# Side-chain chemistry at the interface of a minibinder and thioredoxin-like protein 4A

The site studied on thioredoxin-like protein 4A posed a problem of mixed chemistry. Methionines, aromatic rings and branched aliphatic groups lay among carboxylates, amides and loop backbone. A binder had to cover the nonpolar groups without stripping water from polar ones that it could not supply with new partners.

Target sequence: MGRAAGGAEVPRDGPEAWAGVPQSRDLCSFVACRQLARRPAAQPGHASMSYMLPHLHNGWQVDQAILSEEDRVVVIRFGHDWDPTCMKMDEVLYSIAEKVKNFAVIYLVDITEVPDFNKMYELYDPCTVMFFFRNKHIMIDLGTGNNNKINWAMEDKQEMVDIIETVYRGARKGRGLVVSPKDYSTKYRY

The starting design was a 65-residue minibinder that met this surface with two helices and the loop between them.

Starting sequence: DERARLEREYDAVYEQYQASRAEYKERRRARGHSGHLSPEDEAIFERMNELFQRMNDLRRQLRRQ

Backbone model:
Amino acid sequence: MGRAAGGAEVPRDGPEAWAGVPQSRDLCSFVACRQLARRPAAQPGHASMSYMLPHLHNGWQVDQAILSEEDRVVVIRFGHDWDPTCMKMDEVLYSIAEKVKNFAVIYLVDITEVPDFNKMYELYDPCTVMFFFRNKHIMIDLGTGNNNKINWAMEDKQEMVDIIETVYRGARKGRGLVVSPKDYSTKYRY
Amino acid sequence: DERARLEREYDAVYEQYQASRAEYKERRRARGHSGHLSPEDEAIFERMNELFQRMNDLRRQLRRQ
């Protein structure tokens, strides 16, 4: 079941789209949300690492998590634990969590359970990773043209560590934008 | 009424934010991937960041409505 199909119809270019889409509780009917939240069957040897990472369950918890860290980057993966792209990303995030714990903390957010940020953060991809420091979103120039997020399954652990370290060093200096050490424009786009 | 006012303000800020993103994206395309940001690039980015923070504040206010 592809959850990205539901988000693909979002060309929101005008008041008509804004006015016709309920902003809060009515974006997704209760029944439709339940259907979209179905879990895929677990397979032997492919257990998800997502349950090993802390989850945030509503918009207040997300806001509080971002506020609560004075000296660490808050890394948030938005998506679904059952999504194959998120599963790949979560394996990397879990594997590095201990290594980066002194300067980063990692949380998972289900975008159907917590719809509060979907429009603002443009959470229409299956998997999105964003960075925050001292209650500010930290943007990173990856070469892809999307400075707000990582929206693909980054499978290399050291590349993710390098990105988190780059965000940390830049944000501690007061920067709201950093430039990734690697250019992803050729790898991501072809 | 208050909700409608906040929604209009959010839309105006969002539009400005998207314009700043587009400007930065064009400059990035022209110069390539570099660890250096010109003072002009930094100014555009600071504007984007301010607009993004304002949208976040408006989102929180709308949640309370």

Each design added one mutation to the best design so far and was compared with it. All structures and changes in binding were computational predictions, and none was verified by experiment.

## 1. H to F at position 33

Changing H to F at position 33, in the binder's loop, left predicted binding about the same. The histidine had rested against target L142, V179 and D183 and formed a hydrogen bond to the backbone of S180. Phenylalanine gave up that bond but kept the other contacts and also reached target D141, G143 and K182. Broader ring contact may have offset the lost bond. The starting design was retained.

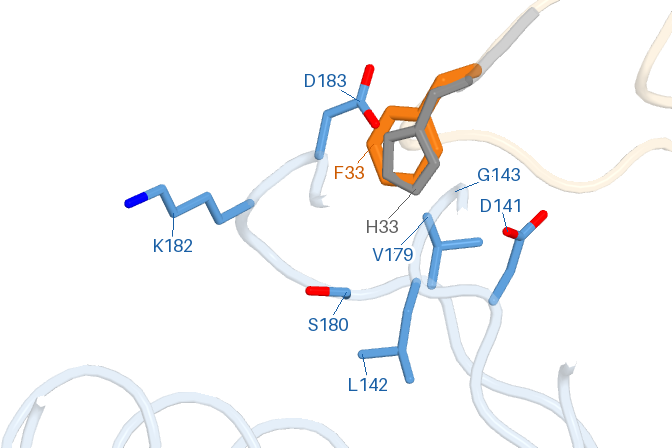
H to F at binder position 33 near target L142, V179, S180 and D183, with the old side chain in gray, the new one in orange and target residues in blue. These views use one predicted model apiece and draw its polar contacts as dashes; the discussion ignores those that don't recur across predictions.

## 2. E to R at position 7

The mutation of E to R at position 7 made no appreciable difference to predicted affinity. Neither side chain made lasting contact with the target from this point early in the first helix, which probably explains why even a charge reversal was tolerated. The mutation was not kept.

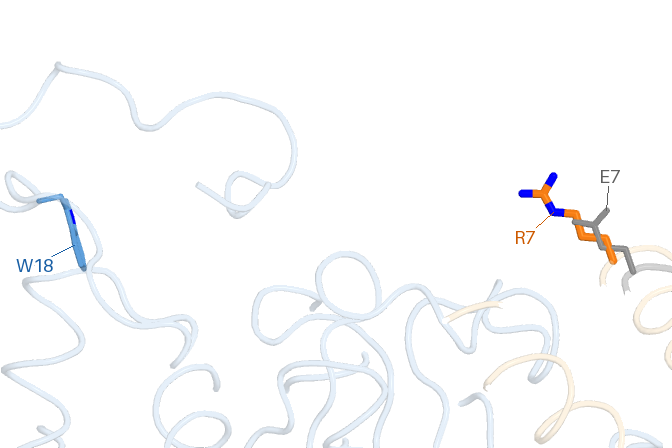
E to R at binder position 7, shown with target W18.

## 3. Y to M at position 14

Replacing Y with M at position 14 was predicted to stabilize the complex. In the first helix, the tyrosine's hydrogen bond to target E122 gave way to packing of methionine against the same residue. Binder Y10 gained contact with target K119 and a hydrogen bond to the backbone of M120, while binder R59 reached target D116. The slimmer, flexible side chain may have let its neighbors settle closer. This became the best design so far.

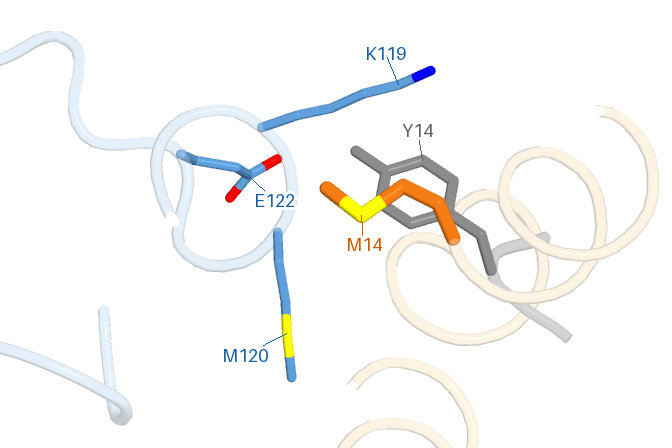
Y to M at binder position 14, with target K119, M120 and E122.

## 4. H to G at position 33

With H changed to G at position 33, predicted binding was weaker. The histidine had lain against target L142, V179, K182 and D183 and bonded to the S180 backbone, but the glycine variant could not be placed reliably on the target. Since phenylalanine had been tolerated, the ring's bulk probably mattered more than its hydrogen bond. Glycine may also have loosened the loop. Histidine stayed.

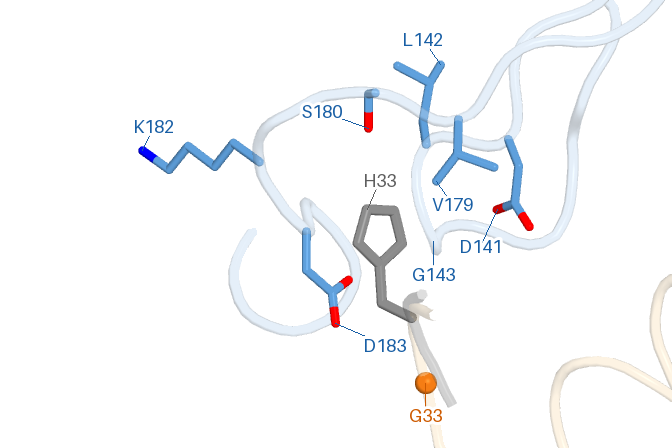
H to G at binder position 33, with the variant overlaid on the earlier design's pose near target L142, V179, S180 and D183.

## 5. R to D at position 28

Substituting R with D at position 28 was expected to reduce affinity. From the first helix, the arginine had formed salt bridges with target D141 and D183. The variant's binding geometry was uncertain, but a carboxylate here would plausibly have replaced attraction with repulsion. The mutation was discarded.

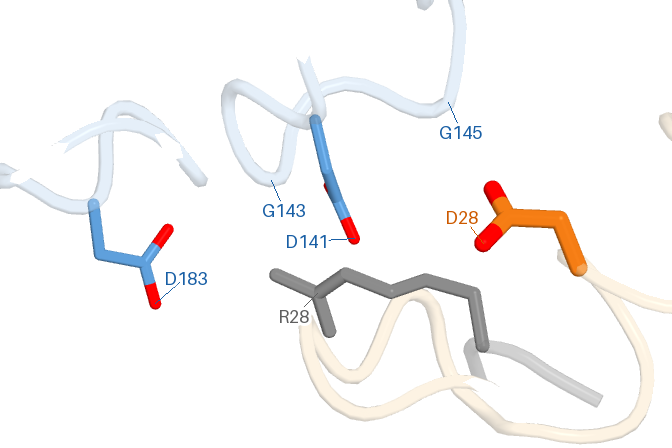
R to D at binder position 28, with target D141, G143, G145 and D183.

## 6. L to M at position 37

Predicted affinity was much lower after the mutation of L to M at position 37. This loop leucine had nestled against target L177 and V179, and no dependable model of the complex emerged without it. Methionine is also hydrophobic, so the loss suggested a need for leucine's compact, branched shape. Leucine was retained.

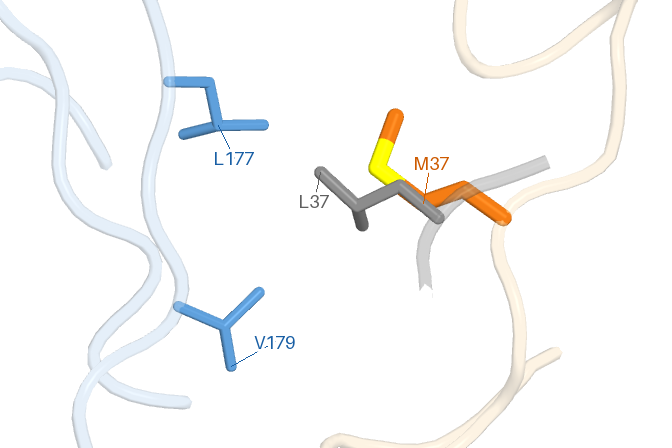
L to M at binder position 37, with target L177 and V179.

## 7. Q to L at position 53

Changing Q to L at position 53, in the second helix, was predicted to destabilize the complex greatly. The glutamine had only grazed target N135, K136 and H137, and the variant's placement was unresolved. Such light contacts did not explain so large a loss, although leucine may have been ill suited to these polar neighbors. The mutation was dropped.

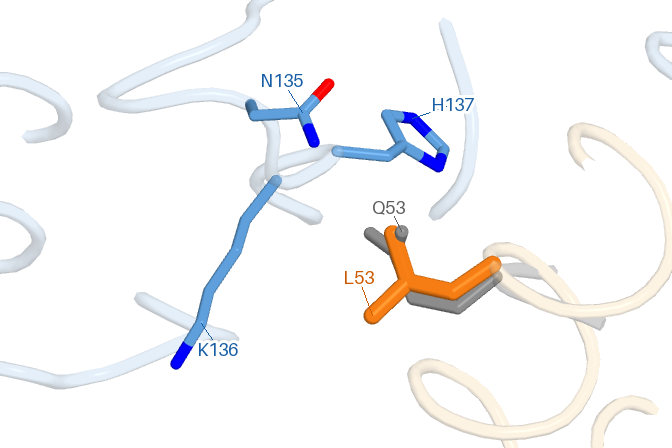
Q to L at binder position 53, with target N135, K136 and H137.

## 8. R to M at position 63

The mutation of R to M at position 63 left predicted affinity essentially unchanged. Near the end of the second helix, the binder's arginine had formed a salt bridge with target D63, whereas methionine leaned against target G59. The bridge may have contributed little because binder R59 and R60 could pair with the same aspartate. The best design so far was unchanged.

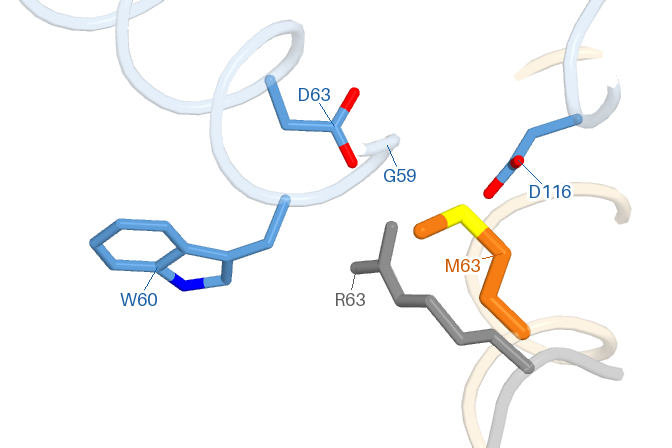
R to M at binder position 63, with target G59, W60, D63 and D116.

## 9. N to S at position 49

Predicted binding was weaker when N was changed to S at position 49, in the second helix. The asparagine had contacted target K136 and formed a hydrogen bond to the backbone of H137. Serine merely brushed K136, M139 and G176, and was probably too short to preserve the bond. Binder Y10 also lost its contacts with target K119 and M120. Asparagine was kept.

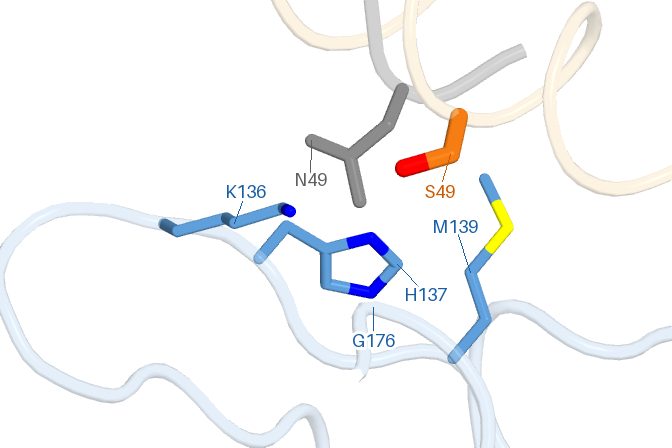
N to S at binder position 49, with target K136, H137, M139 and G176.

## 10. Y to R at position 17

Replacing Y with R at position 17 was expected to enhance affinity. The tyrosine, in the first helix, had formed a hydrogen bond to target N148, while arginine made only glancing contact with N148 and M120. Elsewhere, binder M14 gained contact with target K119, and binder R28 packed against target D141. The arginine's own contacts did not account for the gain, though a positive charge may have suited the vicinity of target E122. The mutation was carried forward alongside M14.

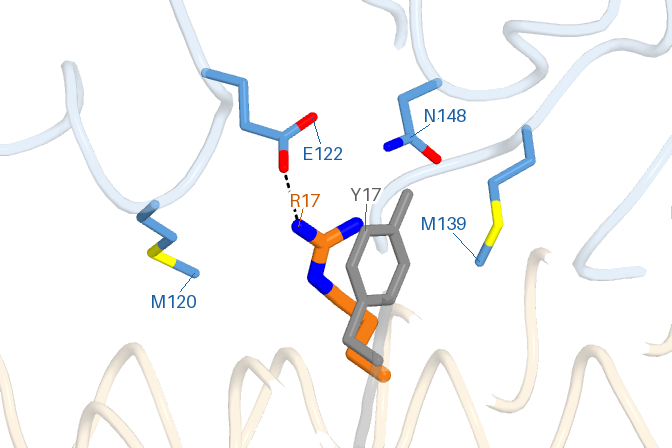
Y to R at binder position 17, with target M120, E122, M139 and N148.

## 11. Q to W at position 53

The mutation of Q to W at position 53 lowered predicted affinity. In the best design so far, the glutamine now formed a hydrogen bond to the backbone of target N135. Tryptophan lost this bond and found no persistent contact in return. As with leucine, a more hydrophobic side chain appeared to be a poor match here, and glutamine remained.

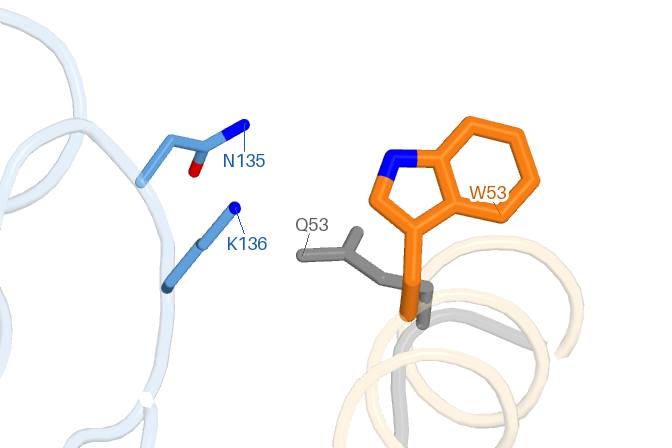
Q to W at binder position 53, with target N135 and K136.

## 12. F to W at position 52

With F changed to W at position 52, predicted binding was much stronger. The phenylalanine had projected from the second helix onto target M120, Y121, H137 and M139. Tryptophan kept M120 and H137, lost M139, extended to F132, N135 and K136, and formed a hydrogen bond to Y121. The larger indole probably filled this partly polar recess better, while offering a donor that phenylalanine lacks.

The first helix gained contacts too: binder M14 met target M120, binder R17 bonded to target H137, and binder R21 lay against target N148. This became the best design so far.

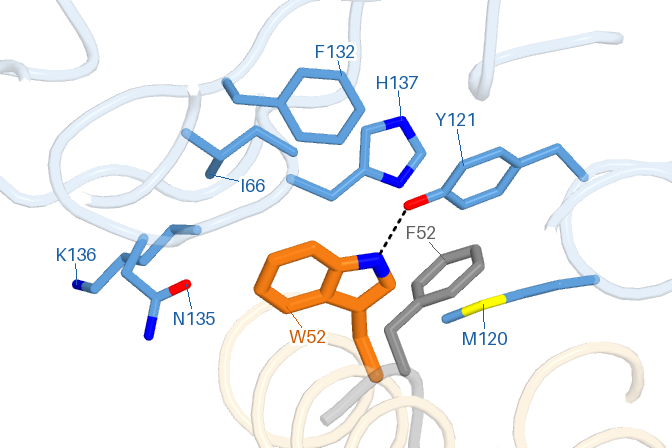
F to W at binder position 52, with target M120, Y121, F132, N135, K136 and H137.

## 13. Q to D at position 53

Substituting Q with D at position 53 was expected to reduce affinity sharply. The hydrogen bond to the backbone of target N135 disappeared, and aspartate made no sustained contact. The first-helix contacts gained with W52 were also lost. Leucine, tryptophan and aspartate had all been unfavorable, suggesting that this position needed the reach and hydrogen bonding of a neutral amide. The mutation was rejected.

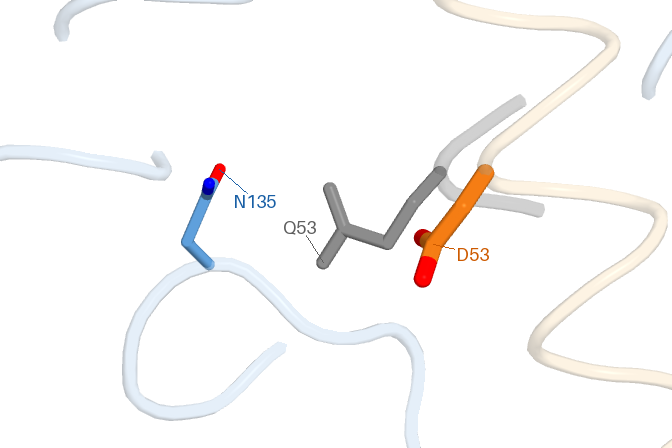
Q to D at binder position 53, with target N135.

## 14. S to P at position 34

Changing S to P at position 34, in the loop, had little effect on predicted binding. Proline sat against target V179, which serine had only skimmed. However, binder H33 lost contact with target L142 and V179, and binder R31 lost its salt bridge to target D141. Gain and losses may have cancelled, and serine was retained.

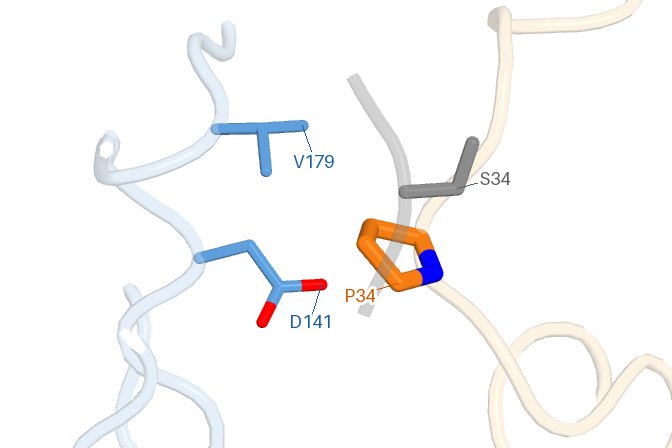
S to P at binder position 34, with target D141 and V179.

## 15. R to A at position 60

The mutation of R to A at position 60 was predicted to destabilize the complex. Alanine could not replace the salt bridge from the second helix to target D63, and binder R59 also lost its packing against target D116. Binder R60 thus appeared more important than R63, although both paired with the same aspartate. Arginine was kept.

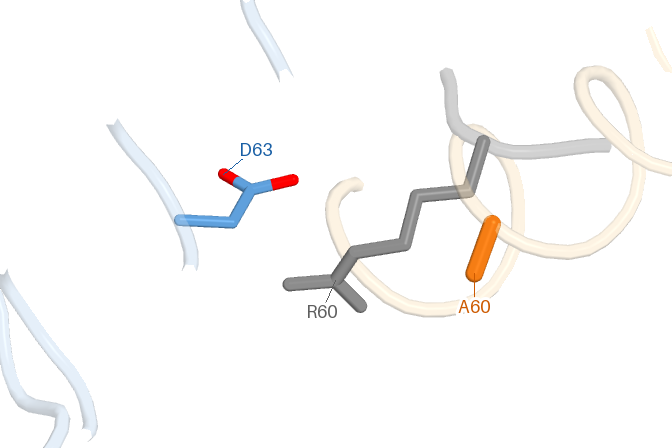
R to A at binder position 60, with target D63.

## 16. R to P at position 60

Predicted affinity was far lower with R changed to P at position 60, and the model gave no trustworthy arrangement of the complex. Like alanine, proline removed the side chain that paired with target D63. It also lacks a backbone amide hydrogen and probably distorted the second helix, which would account for the greater loss. The mutation was discarded.

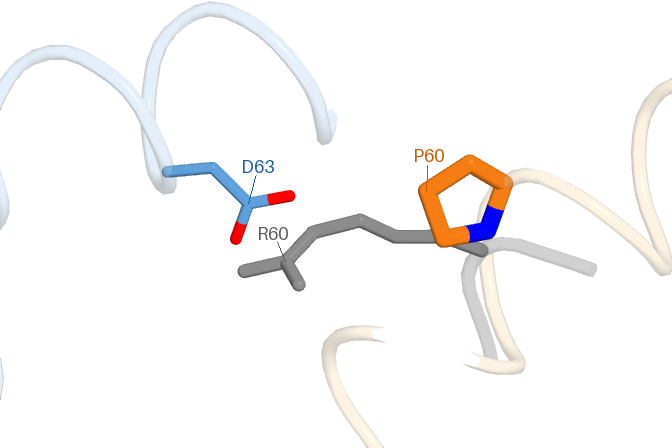
R to P at binder position 60, with target D63.

## 17. K to T at position 25

Replacing K with T at position 25 left predicted binding at a similar level. The lysine had reached from the first helix to target G145, while threonine came only marginally into contact with G145 and N147. Binder M14 also lost contact with target M120. Neither loss seemed to matter much, and the mutation was not adopted.

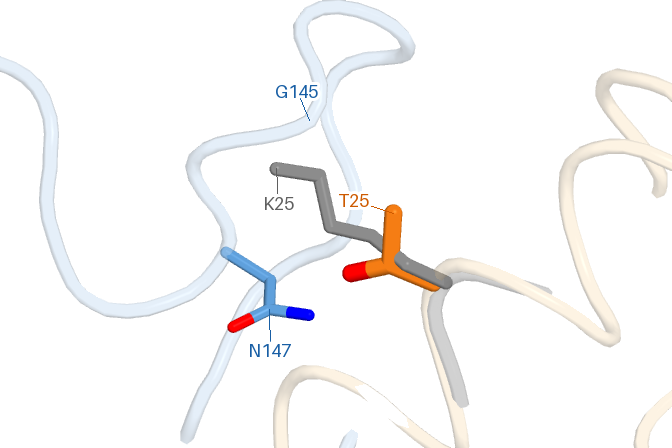
K to T at binder position 25, with target G145 and N147.

## The resulting design and the preferences of the site

The best design overall was design 12, which combined Y to M at position 14, Y to R at position 17 and F to W at position 52. Its predicted binding was much stronger than that of the starting design, and its interface was modelled with confidence.

Final sequence: DERARLEREYDAVMEQRQASRAEYKERRRARGHSGHLSPEDEAIFERMNELWQRMNDLRRQLRRQ

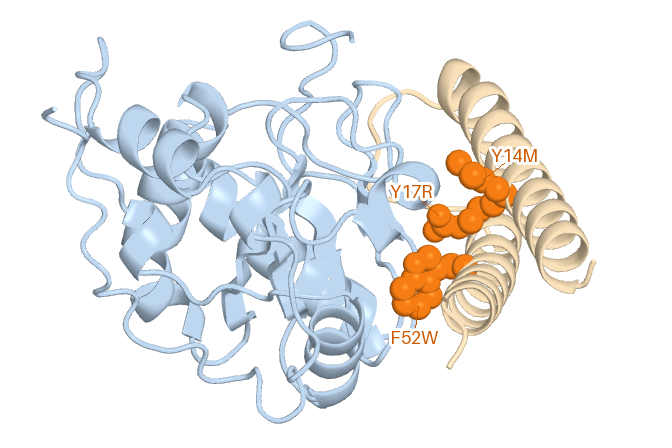
The final complex, with the target in pale blue, the binder in pale orange and the side chains that differ from the start as orange spheres.

At the center of the interface, the predictions favored tryptophan at binder position 52, a large ring able to cover target M120 and F132 and bond to Y121. Beside it, they favored the amides N49 and Q53 facing target residues 135 to 137. On the first helix, methionine at 14 and arginine at 17 were preferred to tyrosines. In the loop, the preference was for branched leucine at 37 against target L177 and V179, and for a ring, histidine or phenylalanine, at 33. Arginines at 28 and 60 suited target D141 and D63, respectively. Binder Y24, F45 and M48 also contacted the target, but their importance was not tested.

Binder positions 7, 25, 34 and 63 tolerated the substitutions tried, without benefit. The predictions argued against an acid at 28, glycine at 33, methionine at 37, a shortened side chain at 49, a hydrophobic or acidic residue at 53, and alanine or especially proline at 60.